Student: The target is acylphosphatase from Plasmodium. Which part of it does our 63-residue minibinder cover?

Target sequence: MRISILSSFLFLLPKTKYLANKNYTRRQFTNYSKMIYKFDFEVFGKVQGVFFRKYTKLEADVLNIKGYVQNTDKNTVIGTAESENKESLDKFRNFLTNKGSPSSRIDKCLITNEKTTDVYSTNSFHIKR

Starting binder sequence: SMSIAEQLFVIKRSIEINFNLNQLKAKLKRVKKMKEKSRDIAIMKSENIEFLEKLIKEREAAQ

This is the structural model for those sequences.
């Protein structure tokens, strides 16, 4: 049955350690400046009507990326991505450029406004209407 | 609610993110030792081996 396939991959996860995460309030007690990497993106291709935004949010939540994703009236997908972890943000960029949702086709991904800041713009990753 | 495909995506990405190469190899060794007591267990074993071997290969290639 297809349900057993889902259950089989759950076998590989540690049941209790998966929920452990640090809290953003912990930054208030450190001796070091917080560095948040940020970029804007626009993705071209078959990227609307293929669950692209939903998979982008799923990927962002797994990587702890903050920001948003939105369909445009030009058949593209835009958004912003922010992270304290450069490696995680690089993985997110790779998702947008080379992977996408299962039914999507990515023709190109434009990355702009790459910069660093010391504060997040948002506390979550959300689908913007 | 998430589809089965979306739930699998999240689970697989979580495994990729949370475990290093040595941990993945240990998981593969453990899965290979599983007894195939039913068709469901045999399918689970086969799918897990395929996923872990692909991921290990990708990481070894990336060094």
């Amino acid at each position: 049955m297809r349900i057993s396939i889902l259950s089989s991959f759950l076998f590989l996860l540690p049941k209790t350690k998966y929920l452990a995460n640090k809290n953003y309030t912990r930054r208030q007690f450190t001796n070091y400046s917080k560095m948040i990497y940020k970029f804007d993106f626009e993705v071209f291709g078959k990227v609307q009507g293929v669950f692209f935004r939903k998979y982008t949010k799923l990927e962002a939540d797994v990587l702890n990326i903050k920001g948003y994703v939105q369909n445009t009236d030009k058949n593209t997908v835009i958004g912003t991505a922010e992270s304290e972890n450069k490696e995680s943000l690089d993985k997110f960029r790779n998702f947008l450029t080379n992977k996408g949702s299962p039914s999507s086709r990515i023709d190109k991904c434009l990355i702009t406004n790459e910069k660093t800041t010391d504060v997040y713009s948002t506390n979550s990753f959300h689908i913007k209407r | 609610s998430m589809s089965i495909a979306e739930q699998l995506f999240v689970i697989k990405r979580s495994i990729e993110i949370n475990f290093n190469l040595n941990q993945l190899k240990a998981k593969l060794k453990r899965v290979k030792k599983m007894k195939e007591k039913s068709r469901d267990i045999a399918i689970m074993k086969s799918e897990n081996i395929e996923f872990l071997e692909k991921l290990i290969k990708e990481r070894e290639a990336a060094q």

Tutor: It covers a greasy stretch near the target's N-terminus, including I5, L6, F9, L12 and P14, and a helical surface where Y55, L58 and V62 lie among the charged K54 and E59. The binder's first helix reaches both. All the structures and binding effects we discuss are computed, and however plausible, none has been measured.

Student: With the starting design as the incumbent, what does S3I/K12V do?

Tutor: That mutant is predicted to bind more weakly. Binder S3, in a loop, has no stable target contact, while K12 in helix 1 rests against target F9. Valine may be too short to replace it, but the mutant cannot be placed reliably, and either substitution could be responsible.

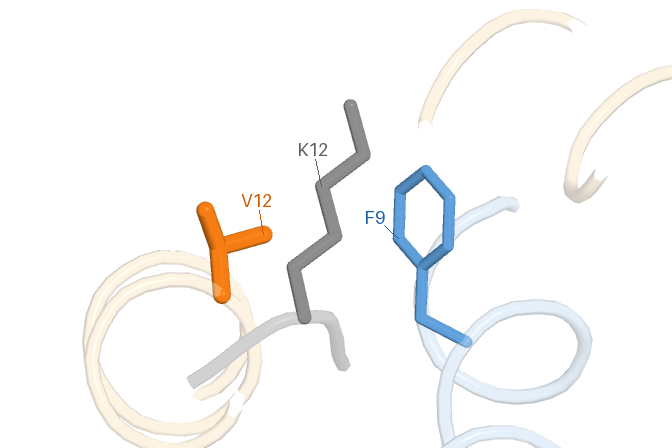
K12V beside target F9, with the old side chain gray, the new one orange and the target blue. Only one of the repeated predictions is pictured each time, with dashes for its possible hydrogen bonds; the discussion ignores those that don't recur across predictions.

Student: What about R13D/I15V?

Tutor: It is expected to reduce affinity. In helix 1, R13 forms a salt bridge with target E59, and I15 meets target L12 and L13. Aspartate could repel E59 and valine offers less nonpolar surface, though there is no dependable mutant complex to check this against.

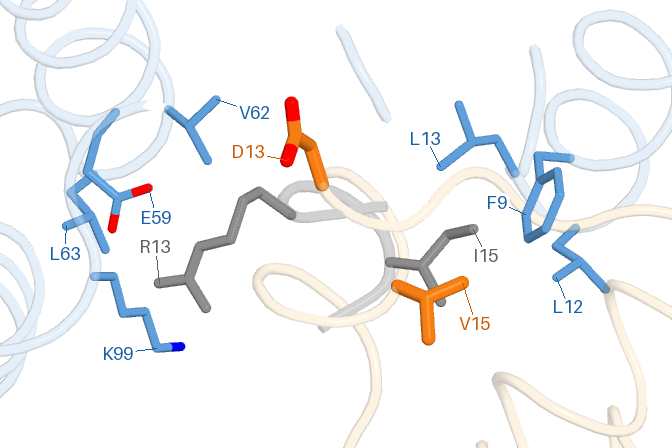
R13D/I15V laid onto the earlier pose, near target L12, L13, E59 and V62.

Student: And A5L/E6L, also in helix 1?

Tutor: This pair is predicted to bind more weakly, with its position unresolved. A5 only grazes target Y55, but E6 lies along target Y55 and L58 and pairs with the charge of K54. Leucine cannot make that salt bridge, which may contribute.

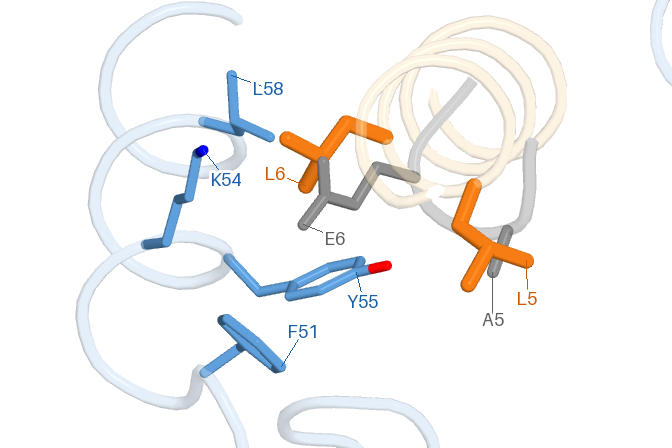
A5L/E6L with target F51, K54, Y55 and L58.

Student: How does E6I/I11F fare?

Tutor: It too is expected to reduce affinity, and yields no trustworthy complex. Besides removing the E6 charge, it enlarges I11, which nestles among target L6, F9, L10 and L13. A ring might crowd that space, but this pair cannot show it.

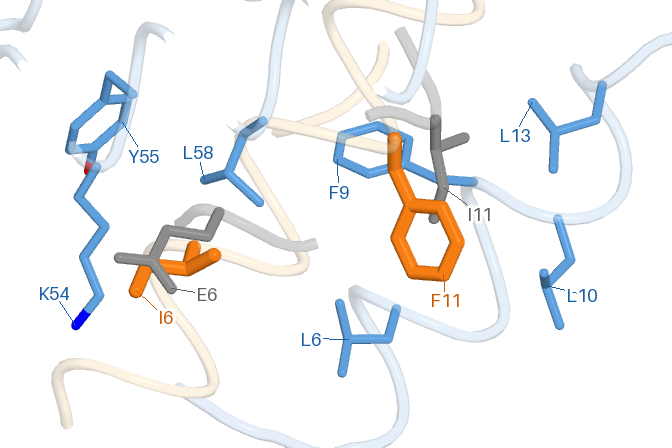
E6I/I11F with target L6, F9, L13, K54 and L58.

Student: What happens with L8F alone?

Tutor: Predicted affinity is about the same. Phenylalanine on helix 1 touches target I5, L6 and F9 just as leucine does, while binder I15 loses target L13. The ring seems to fit without adding anything, so the incumbent stays.

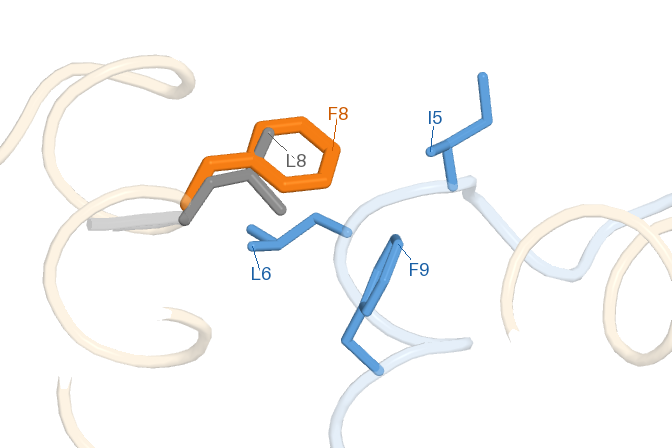
L8F against target I5, L6 and F9.

Student: And R13K/N48L?

Tutor: The mutant is predicted to bind more weakly. Lysine keeps the positive charge but may reach target E59 less well than arginine. In helix 3, leucine cannot make N48's hydrogen bond to the backbone of target S8. The new arrangement is uncertain, and the two effects cannot be separated here.

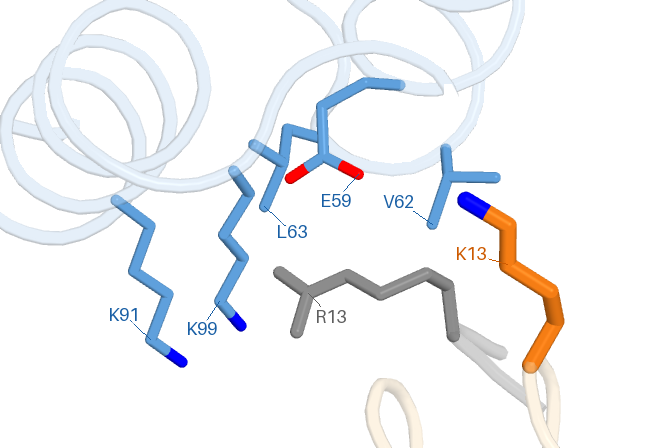
R13K laid onto the earlier pose, near target E59, V62 and K99.

Student: What does L8W do?

Tutor: It is expected to leave affinity roughly unchanged. Tryptophan keeps target F9 but gives up I5 and L6. Elsewhere, binder M44 gains target I5 and N48 loses its hydrogen bond, among other rearrangements that apparently balance out.

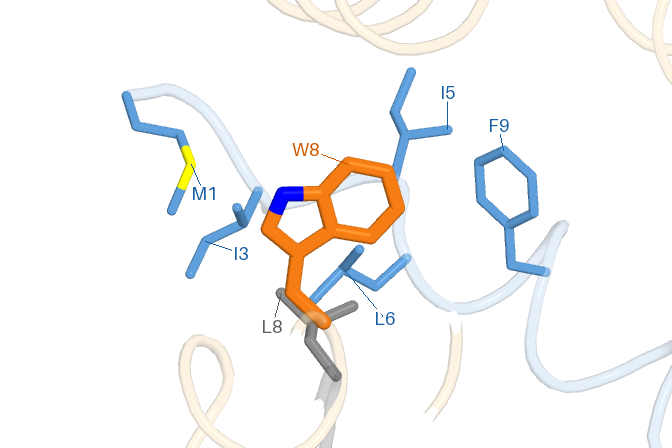
L8W with target I5, L6 and F9.

Student: And M44W, in helix 3?

Tutor: That mutant is predicted to bind about as tightly as the incumbent. Both side chains touch target S8, so the larger ring finds no new partner.

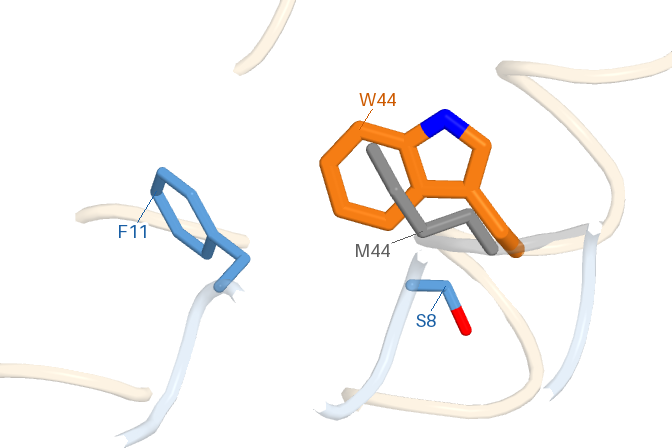
M44W near target S8 and F11.

Student: What comes of Q7I/F9R?

Tutor: It is expected to reduce affinity. In helix 1, Q7 touches target L6, and binder F9 sits among target Y55, L58, E59 and F95. Arginine probably suits that largely nonpolar pocket poorly, although Q7I may contribute and no reliable structure emerges.

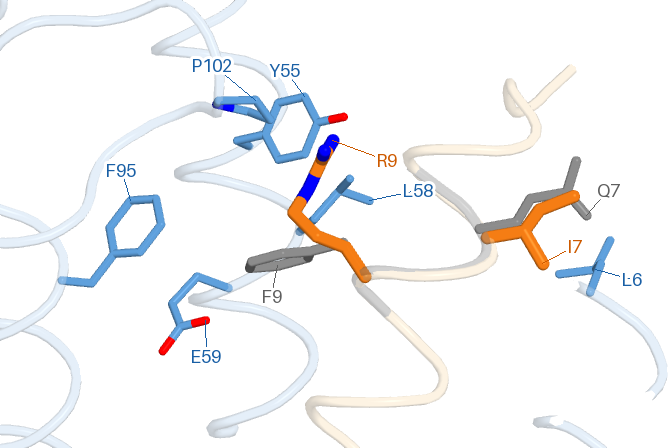
Q7I/F9R laid onto the earlier pose, with target L6, Y55, L58 and F95.

Student: What about E6I by itself?

Tutor: It is predicted to bind more weakly, with no settled placement. This isolates position 6. Isoleucine could offer nonpolar contact to target Y55 and L58 but no charge for K54, so the salt bridge is the likely loss.

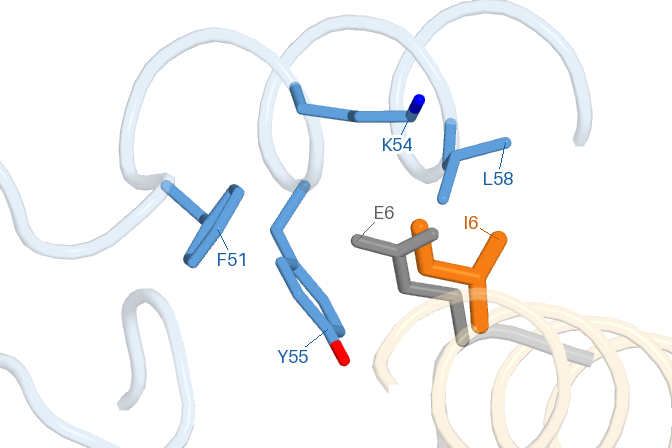
E6I beside target K54, Y55 and L58.

Student: And K12Q?

Tutor: Little change in affinity is expected. Glutamine leans on target F9 as lysine does, suggesting that the charge is dispensable here. Binder I17 gains a backbone hydrogen bond to target K91, while R13 loses its contact with target V62.

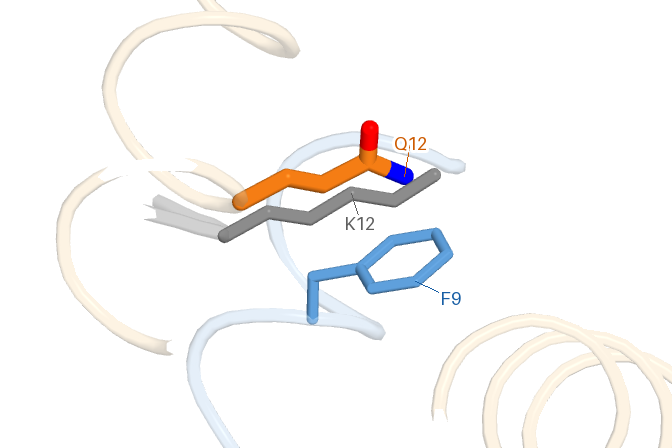
K12Q beside target F9.

Student: How does the binder take F9I?

Tutor: The substitution is expected to reduce affinity. The mutant cannot be positioned with confidence, but I infer that greasiness alone is insufficient: a smaller, branched side chain may not fill the ring's space among target Y55, L58, E59 and F95.

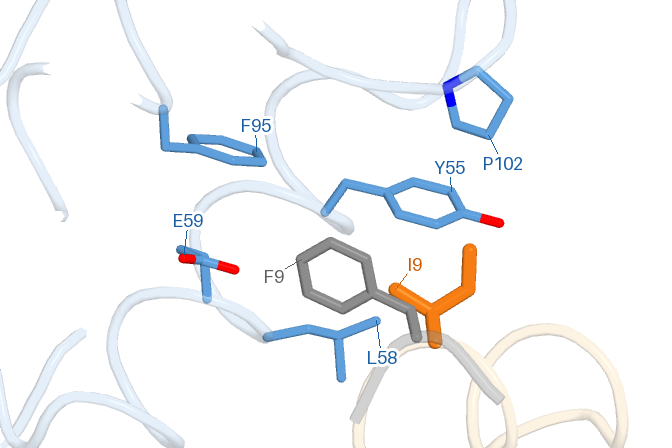
F9I among target Y55, L58, E59 and F95.

Student: What about S14A/N48L?

Tutor: This mutant is predicted to bind more tightly and becomes the incumbent. A14 in helix 1 only skims the target, much like serine. L48 trades asparagine's contacts with target S8 and L12, hydrogen bond included, for target F9, a natural partner for leucine. The pose also shifts: binder M2 reaches target I3 and S4, while binder L8 leaves target I5 and F9. Neither substitution can take sole credit.

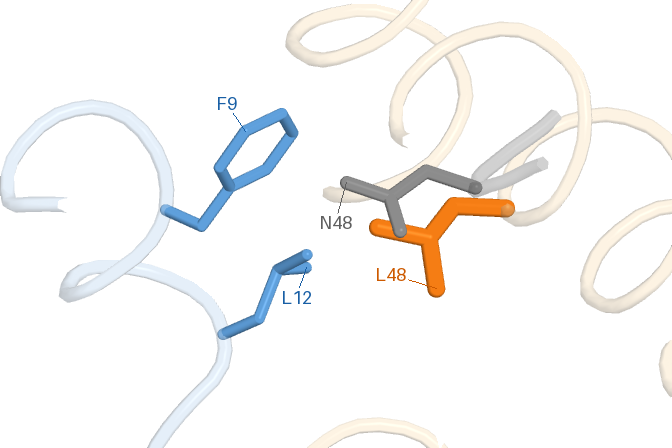
N48L with target F9 and L12, the old binder laid onto the new pose.

Student: On that background, what does N18Y do?

Tutor: It is expected to enhance affinity greatly, and is carried forward. At the end of helix 1, asparagine touches target P14. Tyrosine keeps that contact, reaches target V62 and hydrogen-bonds to its backbone. Its long ring and polar tip plausibly tie the two parts of the site together. Nearby, binder I17 gains target K91, and F19 gains target L13.

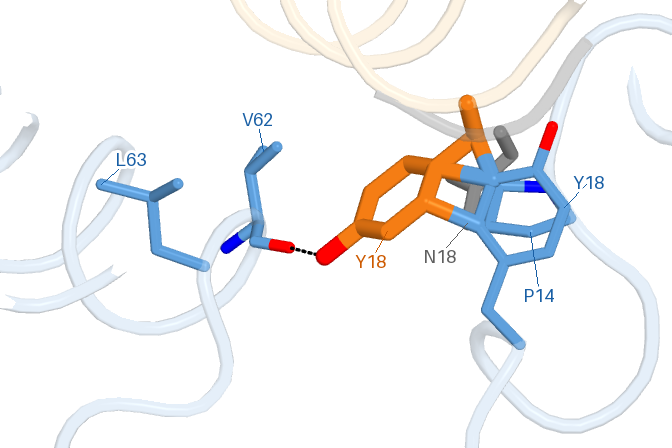
Binder N18Y with target P14, V62, L63 and the target's own Y18.

Student: And A14S/I15L?

Tutor: The pair is predicted to bind more tightly, giving a new incumbent. The restored serine stays at the fringe of the interface, and L15 meets target L12 as isoleucine does. Binder M2 regains target S4, lost with N18Y, while K27 loses a contact with target F11. These contacts do not really explain the gain.

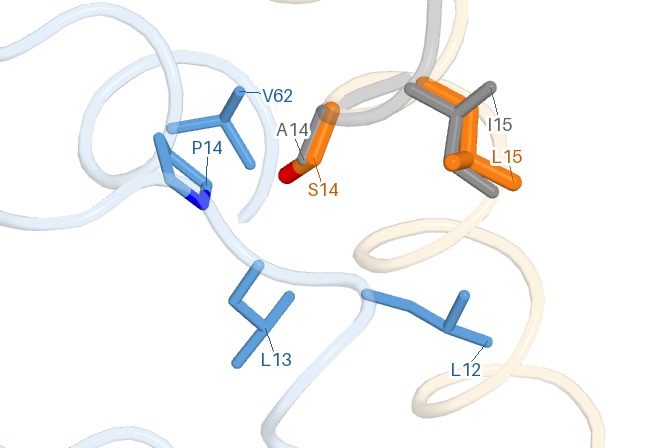
A14S/I15L near target L12, L13, P14 and V62.

Student: How does V31L/M44F compare?

Tutor: It is expected to reduce affinity. In helix 2, position 31 keeps target F11 but exchanges L12 for F9. Position 44 keeps target F9 but exchanges L6 for I5. Binder M2 and V10 both lose target I3, so the added bulk may displace the target's N-terminal stretch.

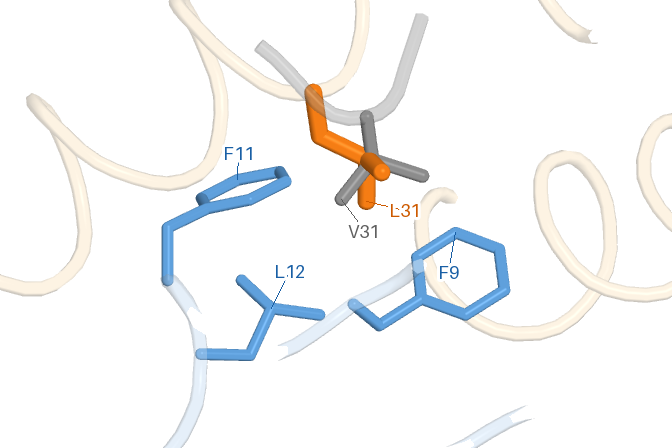
V31L with target F9, F11 and L12.

Student: What about F19M/I41V?

Tutor: Predicted binding is about level, so the incumbent stands. Loop residue F19 lies against target L12, L13 and P14, which methionine merely brushes. V41 in helix 3 retains isoleucine's contact with target F9. Gains elsewhere, including binder Y18 against target K17, may compensate.

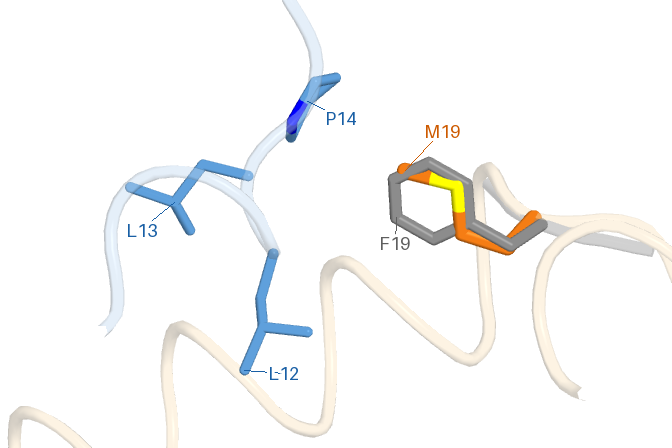
F19M beside target L12, L13 and P14.

Student: And E6V/M44V?

Tutor: That mutant is predicted to bind far more weakly. V6 keeps target L58 but loses Y55 and K54, including the salt bridge. V44 retains target F9 and swaps L6 for I5. Given E6I, I suspect position 6 most, though M44V may add to the loss.

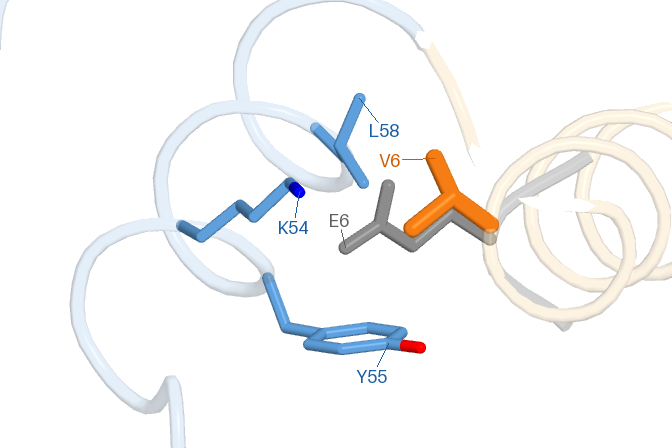
E6V with target K54, Y55 and L58.

Student: What does I41Y do?

Tutor: Affinity is expected to stay much the same, and the substitution is not kept. Tyrosine retains target F9 and adds L6 and S8, while binder K37 gains a hydrogen bond to target S8. The extra contacts bring no evident benefit.

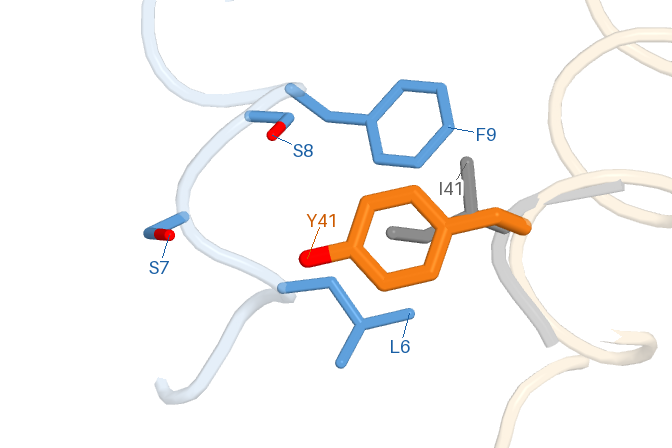
I41Y near target L6, S8 and F9.

Student: Which design comes out best overall?

Tutor: The one carrying I15L/N18Y/N48L, with serine back at position 14. It is predicted to bind far more tightly than the start, and its interface is modelled with confidence.

Its sequence is: SMSIAEQLFVIKRSLEIYFNLNQLKAKLKRVKKMKEKSRDIAIMKSELIEFLEKLIKEREAAQ

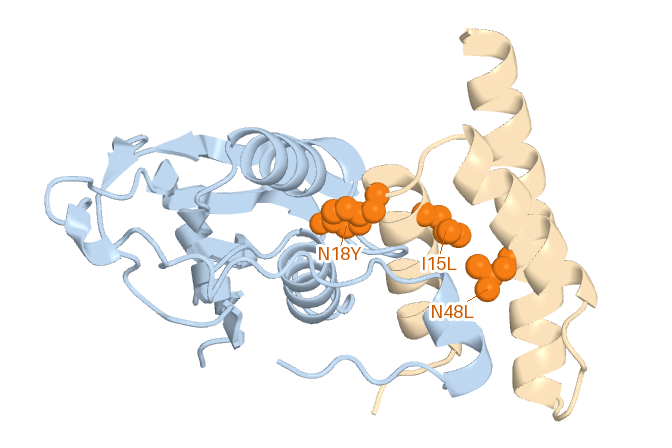
The whole final complex, with the target pale blue, the binder pale orange and side chains that differ from the start as orange spheres.

Student: So what does this target want from a binder?

Tutor: The predictions favor a first helix with glutamate at 6 for target K54, phenylalanine at 9 for the pocket around target Y55, L58 and F95, and tyrosine at 18 to span target P14 and the V62 backbone. Single substitutions support each of these. On the weaker evidence of pairs, they favor arginine at 13 for target E59, and leucines at 15 and 48 for target L12 and F9 respectively.

They argue against nonpolar replacements for binder E6, against giving up the ring at 9, and probably against an acid at 13 or enlarging 31 and 44 together. Larger aromatic side chains at 8, 41 or 44 alone appear tolerated, but bring no predicted gain.